Biochemist: A glutamate sits on a helix of this actinomycete acyl carrier protein, with hydrophobic side chains beside it. What does a nanobody need to bind there?

The target sequence is: MPEGMSAAQFADYLTRSVGRAGTALDQDLPLGEQLDVDSSRLMELSIALELELGMDLPDDVDLRALSPAALYHDYRAGD

The starting nanobody is: DVQLQASGGGSVQAGGSLRLSCVASQNLYGFIGFGWYRQVPGSQRERVALIYGERGSYAGSVEGRFTISRDNAKNSIYLQMNNLKPEDSAVYYCRARGKNSYWGQGTQVTVSS

Modelled complex:
Amino acid sequence: MPEGMSAAQFADYLTRSVGRAGTALDQDLPLGEQLDVDSSRLMELSIALELELGMDLPDDVDLRALSPAALYHDYRAGD
Amino acid sequence: DVQLQASGGGSVQAGGSLRLSCVASQNLYGFIGFGWYRQVPGSQRERVALIYGERGSYAGSVEGRFTISRDNAKNSIYLQMNNLKPEDSAVYYCRARGKNSYWGQGTQVTVSS
Repeated sequence: MPEGMSAAQFADYLTRSVGRAGTALDQDLPLGEQLDVDSSRLMELSIALELELGMDLPDDVDLRALSPAALYHDYRAGD
Repeated sequence: DVQLQASGGGSVQAGGSLRLSCVASQNLYGFIGFGWYRQVPGSQRERVALIYGERGSYAGSVEGRFTISRDNAKNSIYLQMNNLKPEDSAVYYCRARGKNSYWGQGTQVTVSS
């Protein structure tokens, strides 16, 4: 994760990465409850999180079940 | 069942170059991405480079000096390491990501000043 990225900036990154720029995300709701995106877009998101932000995601992670806050706090680079 | 064999490590003087290779036991078509990681004893494993499709990403400490690439015909992933520094000394591991992650055995890189 780029040094100094805020939770708000991370949420903006999430929406841009799945083609939903400008969507206001609730930090505590699962992505699947507030973004209507298919499995292909979520796979691309997981790739972007690793490539661009350096996050370490488990192979079996279910991004639909994670909130922006959970992702931001639990899967930071080097975790 | 997937096996990855890393090789190409060795000892080199600072400023030198090495090329690491990682050969998969299956064609690379079945994986979504690959990476190289390194670890110094007593420290956590550090991401060095990733490749997904044709897109690569690098740790800041190696940017401009290291290049990850793939050769689908040889089932191989490479890490070209140029302008090596003593701080690059570590055991290097390759990773293949599909439904699961698979890891190669390490290959030691030692850079002397």

Structural biologist: The structures and effects I describe are a model's predictions, plausible but untested by experiment. Numbering runs sequentially along each chain, with no antibody scheme. Your glutamate is target Glu50, near Ile47 and Leu51, and the starting nanobody is our first baseline.

Biochemist: Take Arg55 to Lys and Arg97 to His. Arg55, in CDR2, pairs with target Glu44 and touches Leu51; Arg97, in CDR3, bonds to target Ser46 and Glu50. Should we expect improvement?

Structural biologist: No, expect a decline. The candidate has no reliable pose. Histidine, being mostly neutral, may fail to replace the salt bridge to Glu50.

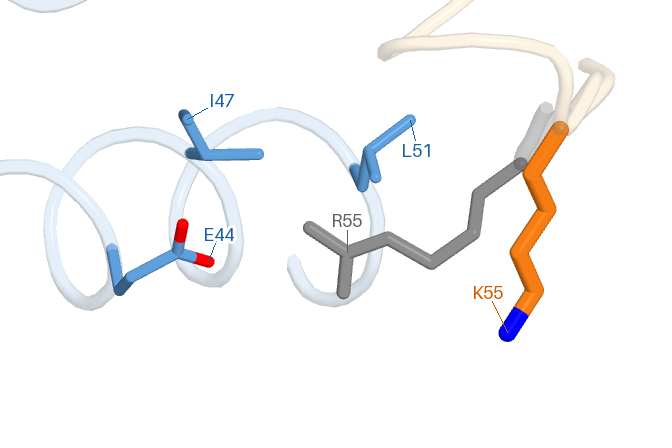
Arg55 to Lys, overlaid on the baseline pose, with the old side chain gray, the new orange, and target Glu44, Ile47 and Leu51 blue. Here and below, any dashes link polar atoms that lie close in one sampled model; some don't hold up in repeat predictions, and the text doesn't count them.

Biochemist: What is your verdict on Gly53 to Arg with Gly56 to Thr? Of these CDR2 glycines, only Gly56 even grazes the target, at Leu51.

Structural biologist: A predicted hindrance. The binder's placement becomes uncertain, so contacts cannot explain the decline.

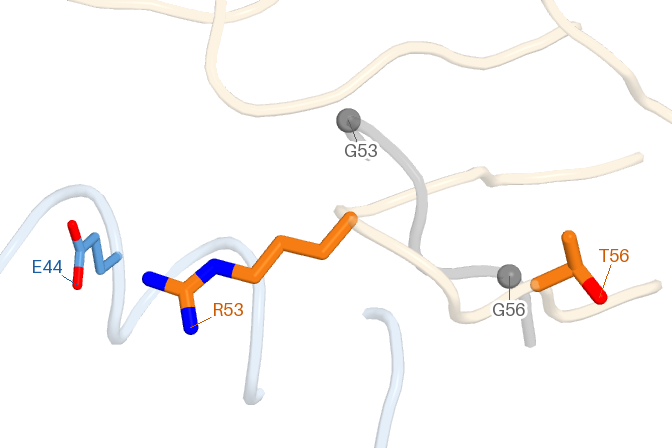
Gly53 to Arg and Gly56 to Thr, with target Glu44.

Biochemist: True or false: Gly56 to Lys, beside target Leu51, with Arg97 to Glu, replacing a partner of target Ser46 and Glu50, would favor binding.

Structural biologist: False; they are predicted to disfavor it. No clear pose emerges. A negative charge facing Glu50 plausibly turns attraction into repulsion.

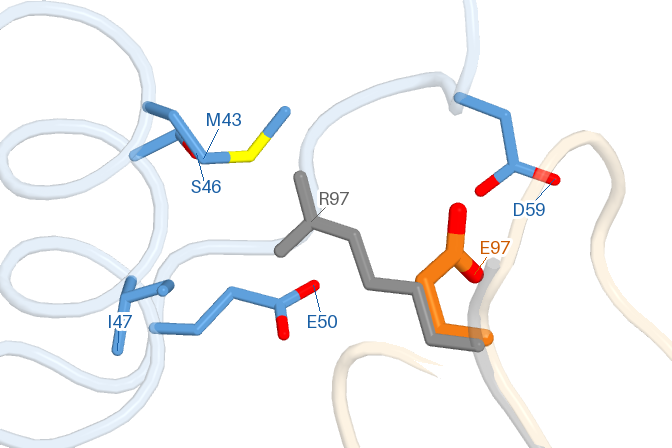
Arg97 to Glu, overlaid on the baseline pose, with target Ser46, Glu50 and Asp59.

Biochemist: Would Arg55 to Lys with Ser57 to Arg improve things? Both old residues touch target Leu51; Ser57 also bonds to its backbone, and Arg55 to Glu44.

Structural biologist: No, a decline is expected. Without a dependable pose, I cannot blame either substitution.

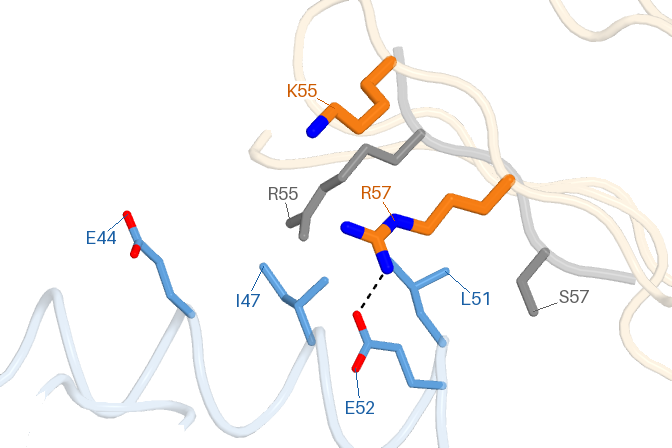
Ser57 to Arg and Arg55 to Lys, with target Glu44, Leu51 and Glu52.

Biochemist: Help, hindrance or neither: Gly33 to Leu, Ser57 to Arg and Ser101 to Val? Gly33, in CDR1, has no lasting contact, Ser57 holds target Leu51, and Ser101 hydrogen-bonds to target Asp59.

Structural biologist: A large predicted help, and the new baseline. The pose shifts. Leu33 lies against target Ile47, Glu50 and Leu51, Arg57 bonds to the backbone of target Leu51 and Glu52, and Val101 rests on Asp59. Binder Arg97 trades target Ser46 for the backbone of Leu57 and Pro58, while binder Tyr52 loses its bond to Glu50. Leucine probably buries hydrophobic surface that glycine cannot reach, though the gain belongs to the three together.

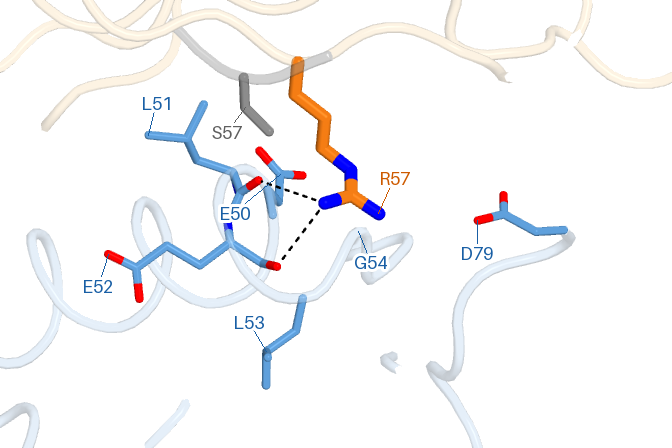
Ser57 to Arg, with target Leu51, Glu52 and Gly54.

Biochemist: True or false: Arg97 to Lys with Lys99 to Phe would favor binding. Arg97 holds target Glu50 and nearby backbone; Lys99 only brushes target Met43.

Structural biologist: True, as modelled, and both join the baseline. Lys97 keeps the Glu50 salt bridge and lies along target Ser46 and Ile47. Phe99 covers target Ser39, Ser40 and Met43, and an aromatic ring likely suits methionine better than a charged tip does.

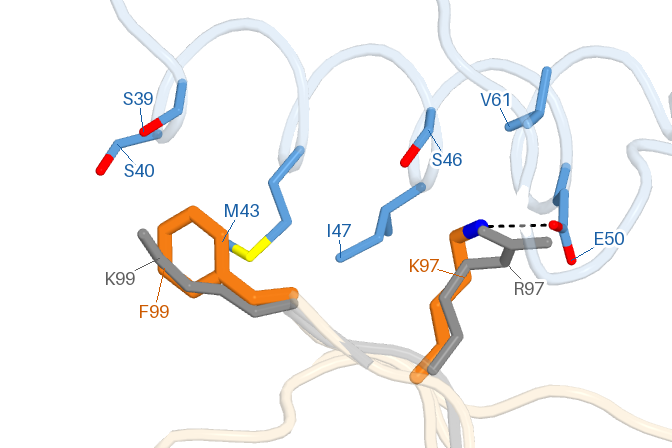
Arg97 to Lys and Lys99 to Phe, with target Ser39, Ser40, Met43 and Glu50.

Biochemist: Should we expect improvement from Tyr52 to Gln with Gly56 to Thr? Tyr52 leans on target Ile47 and Leu51; Gly56 now has no steady partner.

Structural biologist: Yes, improvement is expected, and both carry forward. Gln52 and Thr56 only skim the target, but binder Arg47 gains a salt bridge to target Asp79, and Arg57 settles against target Gly54. The benefit may come indirectly, through how CDR2 sits.

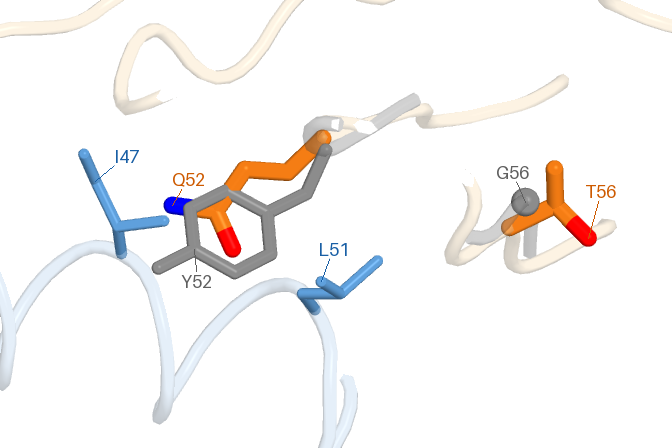
Tyr52 to Gln and Gly56 to Thr, with target Ile47 and Leu51.

Biochemist: Your verdict on Leu33 to Asn, Arg55 to Ala and Arg95 to Thr? Leu33 covers target Ile47, Glu50 and Leu51, Arg55 now pairs with target Glu52, and Arg95 bridges target Glu50 and Asp59.

Structural biologist: A severe predicted hindrance, with no trustworthy pose. Giving up hydrophobic packing and positive charge together probably costs too much.

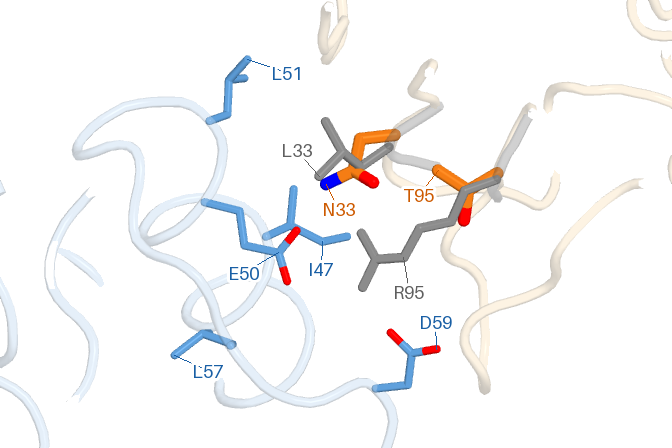
Leu33 to Asn and Arg95 to Thr, overlaid on the baseline pose, with target Ile47, Glu50, Leu51 and Asp59.

Biochemist: True or false: Gly98 to Ile with Phe99 to Tyr would favor binding. Gly98 grazes target Met43 and Ile47; Phe99 covers target Ser39, Ser40 and Met43.

Structural biologist: False; expect weaker binding. Both positions keep their contacts, although binder Phe31 leaves Met43. Extra bulk might disturb the neighboring loops, but the contacts explain little.

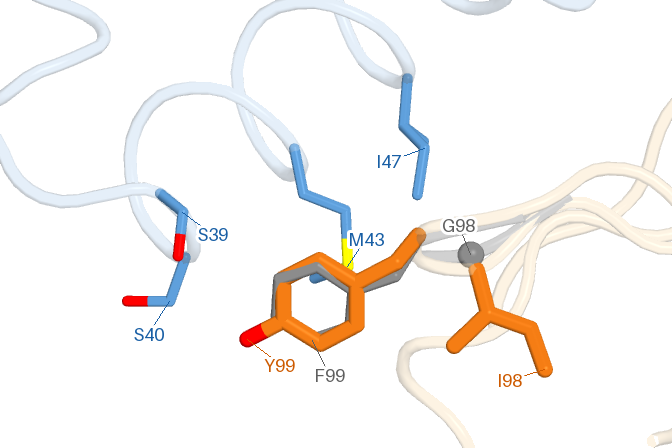
Phe99 to Tyr and Gly98 to Ile, with target Ser39, Ser40, Met43 and Ile47.

Biochemist: Would Leu33 to Lys with Arg55 to Gly improve the binder? Both old residues touch target Leu51, with Leu33 also on Ile47 and Glu50, and Arg55 on Glu52.

Structural biologist: No, expect a steep decline. In a different pose, Lys33 forms salt bridges with target Glu50 and Asp56, and Gly55 has no stable contact. The new charge pairs apparently cannot repay the lost hydrophobic packing.

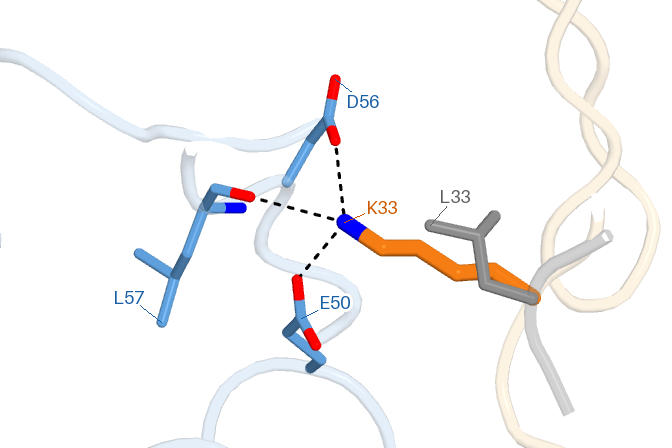
Leu33 to Lys, with the old binder overlaid on the new pose beside target Glu50, Asp56 and Leu57.

Biochemist: Help or hindrance: Leu33 to Asp, Leu50 to Trp and Phe99 to Trp? Both binder leucines press on target Glu50 and Leu51, and Phe99 on the Met43 patch.

Structural biologist: A major hindrance, by prediction. The candidate finds no convincing pose. Aspartate may repel Glu50, and the tryptophans may be too large.

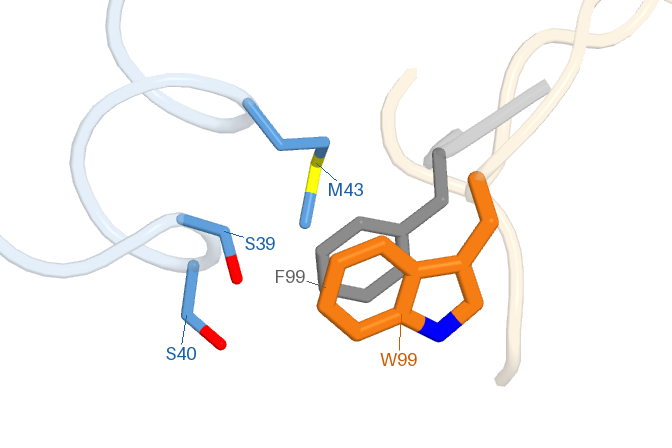
Phe99 to Trp, overlaid on the baseline pose, with target Ser39, Ser40 and Met43.

Biochemist: True or false: Arg55 to Tyr with Thr56 to Ser would favor binding. Arg55 engages target Leu51 and Glu52, while Thr56 brushes Leu51.

Structural biologist: False; predicted binding is about the same, so the baseline stays. Both new residues graze Leu51, and binder Phe31 gains packing on target Glu44 and Ile47. The Glu52 salt bridge seems dispensable, or that packing offsets its loss.

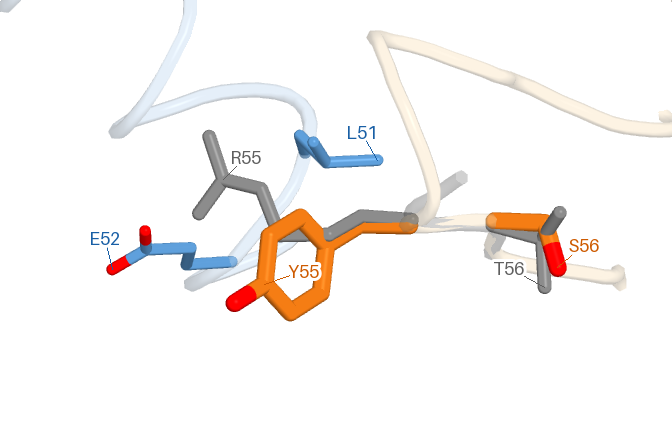
Arg55 to Tyr and Thr56 to Ser, with target Leu51 and Glu52.

Biochemist: Should Gly53 to Asp, Arg57 to Ala and Val101 to Ala bring improvement? Gly53 has no regular partner, Arg57 holds the target backbone and Asp79, and Val101 touches target Asp59.

Structural biologist: No, expect a decline. Ala101 still meets Asp59 and Asp53 stays unengaged, but Ala57 hardly reaches target Leu51, and binder Arg47 also loses Asp79. Losing the arginine's bonds is a likely cause.

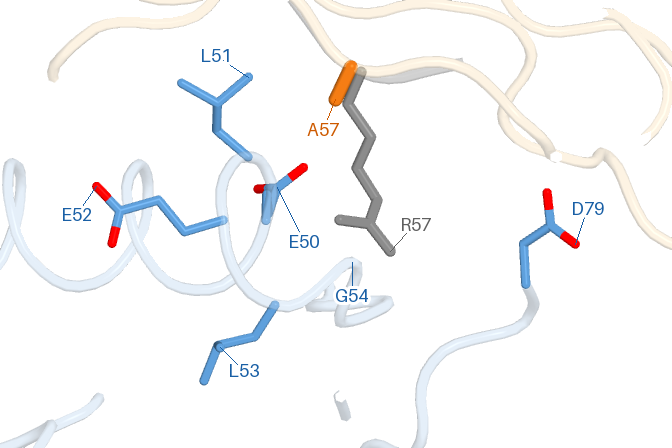
Arg57 to Ala, with target Leu51, Glu52, Gly54 and Asp79.

Biochemist: How do you judge Leu50 to Gly, Arg55 to Ser and Arg95 to Glu? Leu50 and Arg55 both touch target Leu51, and Arg95 pairs with target Glu50 and Asp59.

Structural biologist: As a large predicted hindrance, without a settled pose. Glycine offers no side chain for packing, and Glu95 would probably face like charges.

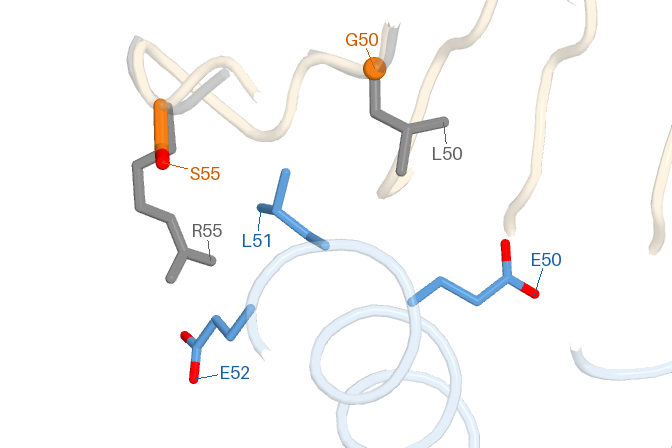
Arg55 to Ser and Leu50 to Gly, overlaid on the baseline pose, with target Glu50, Leu51 and Glu52.

Biochemist: True or false: Thr56 to Glu, Arg57 to Trp and Tyr58 to Val would favor binding. Thr56 skims target Leu51, Arg57 bonds to the target backbone and Asp79, and Tyr58 grazes Asp79.

Structural biologist: False; they are expected to disfavor it strongly. Of the three, only Trp57 keeps even a faint contact, with Leu51, and binder Arg47 parts from Asp79. Removing a positive charge while adding a negative one likely suits this acidic surface poorly.

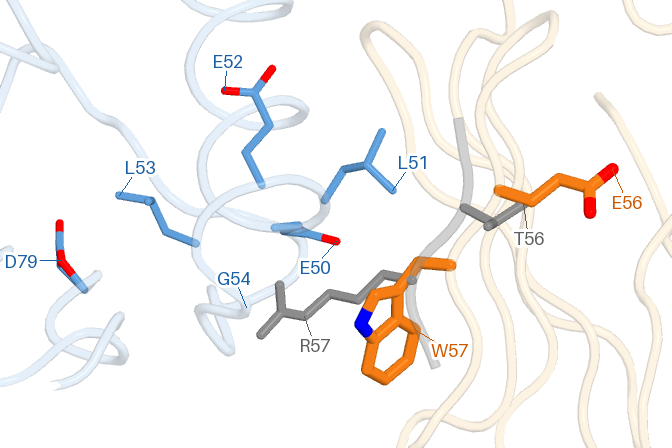
Arg57 to Trp and Thr56 to Glu, with target Leu51, Glu52 and Asp79.

Biochemist: Would Thr56 to Gly with Ala59 to Ser improve the binder? The old residues lightly touch target Leu51 and Asp79, respectively.

Structural biologist: No, a decline is predicted. Gly56 loses its contact, Ser59 still grazes Asp79, and binder Ile32 replaces Phe31 on target Met43. Glycine might loosen CDR2, but the contacts give no clear reason.

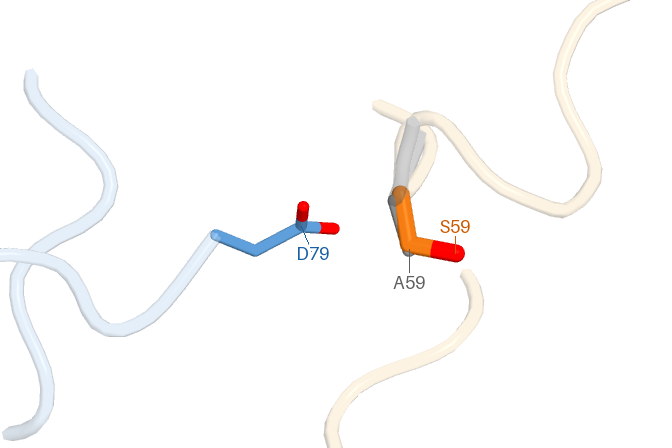
Ala59 to Ser, with target Asp79.

Biochemist: Your verdict on Leu33 to Tyr, Leu50 to Arg and Gly98 to Trp? The leucines cover target Glu50 and Leu51, and Gly98 brushes target Met43 and Ile47.

Structural biologist: A serious predicted hindrance. No pose is dependable, perhaps because the larger side chains crowd the helix.

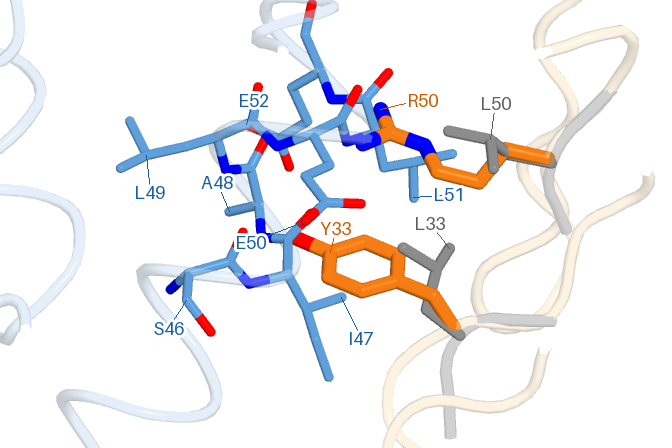
Leu33 to Tyr and Leu50 to Arg, overlaid on the baseline pose, with target Ile47, Glu50 and Leu51.

Biochemist: True or false: Phe99 to Ile with Val101 to Leu would favor binding. Phe99 spans target Ser39, Ser40 and Met43; Val101 meets target Asp59.

Structural biologist: False; computed binding worsens. Ile99 scarcely reaches Met43. Leu101 still touches Asp59, but binder Arg95 loses its salt bridge there. Isoleucine probably lacks the ring's reach, and leucine may displace the arginine.

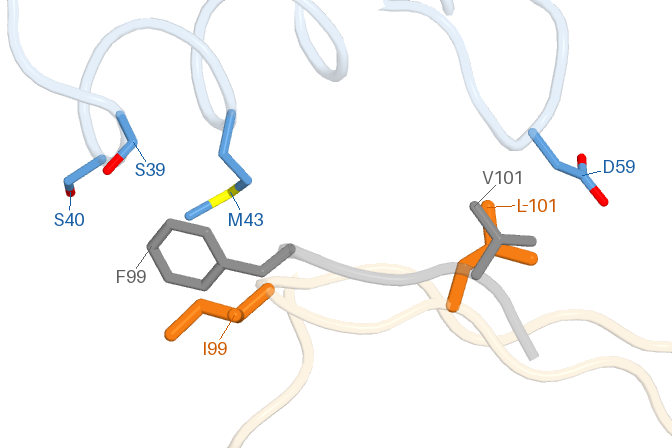
Phe99 to Ile and Val101 to Leu, with target Ser39, Ser40, Met43 and Asp59.

Biochemist: Should we expect improvement from Arg57 to Val, Gly98 to Ile and Phe99 to Ile? Arg57 holds the target backbone and Asp79, while Gly98 grazes target Met43 and Phe99 covers it.

Structural biologist: No, expect a large decline. Val57 touches target Leu51 without the polar bonds, and both isoleucines merely brush Met43. The candidate probably weakens both ends of the interface.

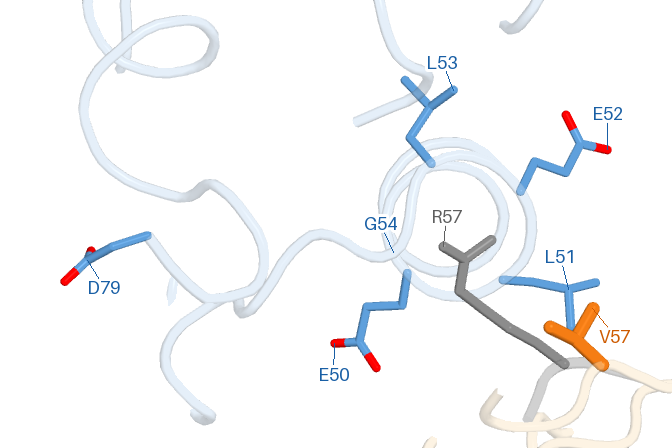
Arg57 to Val, with target Leu51, Glu52, Gly54 and Asp79.

Biochemist: Which design comes out best overall?

Structural biologist: The one carrying Gly33 to Leu, Tyr52 to Gln, Gly56 to Thr, Ser57 to Arg, Arg97 to Lys, Lys99 to Phe and Ser101 to Val. It is predicted to be far better than the start, with a confidently modelled interface.

Its sequence is: DVQLQASGGGSVQAGGSLRLSCVASQNLYGFILFGWYRQVPGSQRERVALIQGERTRYAGSVEGRFTISRDNAKNSIYLQMNNLKPEDSAVYYCRAKGFNVYWGQGTQVTVSS

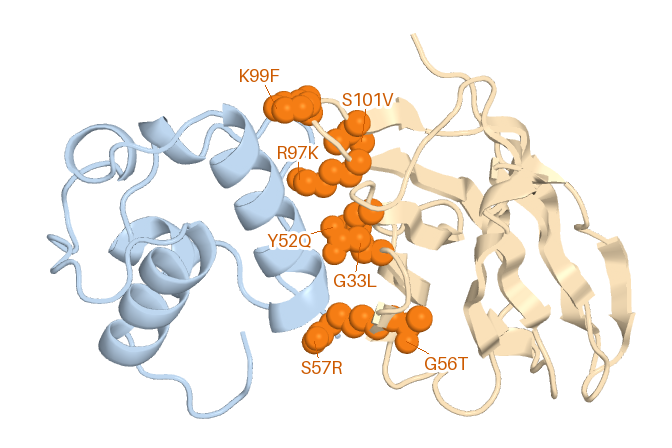
The final complex, with the target pale blue, the binder pale orange, and side chains that differ from the start as orange spheres.

Biochemist: So what does this target want from a binder?

Structural biologist: The predictions favor a hydrophobic center ringed by positive charge. Binder Leu33 and Leu50 cover the helix around target Leu51, and Phe99, helped by Phe31, covers target Met43. Binder Arg95 and Lys97 pair with target Glu50, while Arg95, Val101 and Trp103 meet target Asp59. Binder Arg57 and framework Arg47 bond to the target backbone where the helix ends, and both reach Asp79. Binder position 55 seems more forgiving.

Substitutions always come in groups here, so individual roles are inferences. Still, the predictions argue against candidates that make the central leucines polar or bulky, put acids at binder positions 95 or 97, enlarge Gly98, or replace Arg57 or Phe99.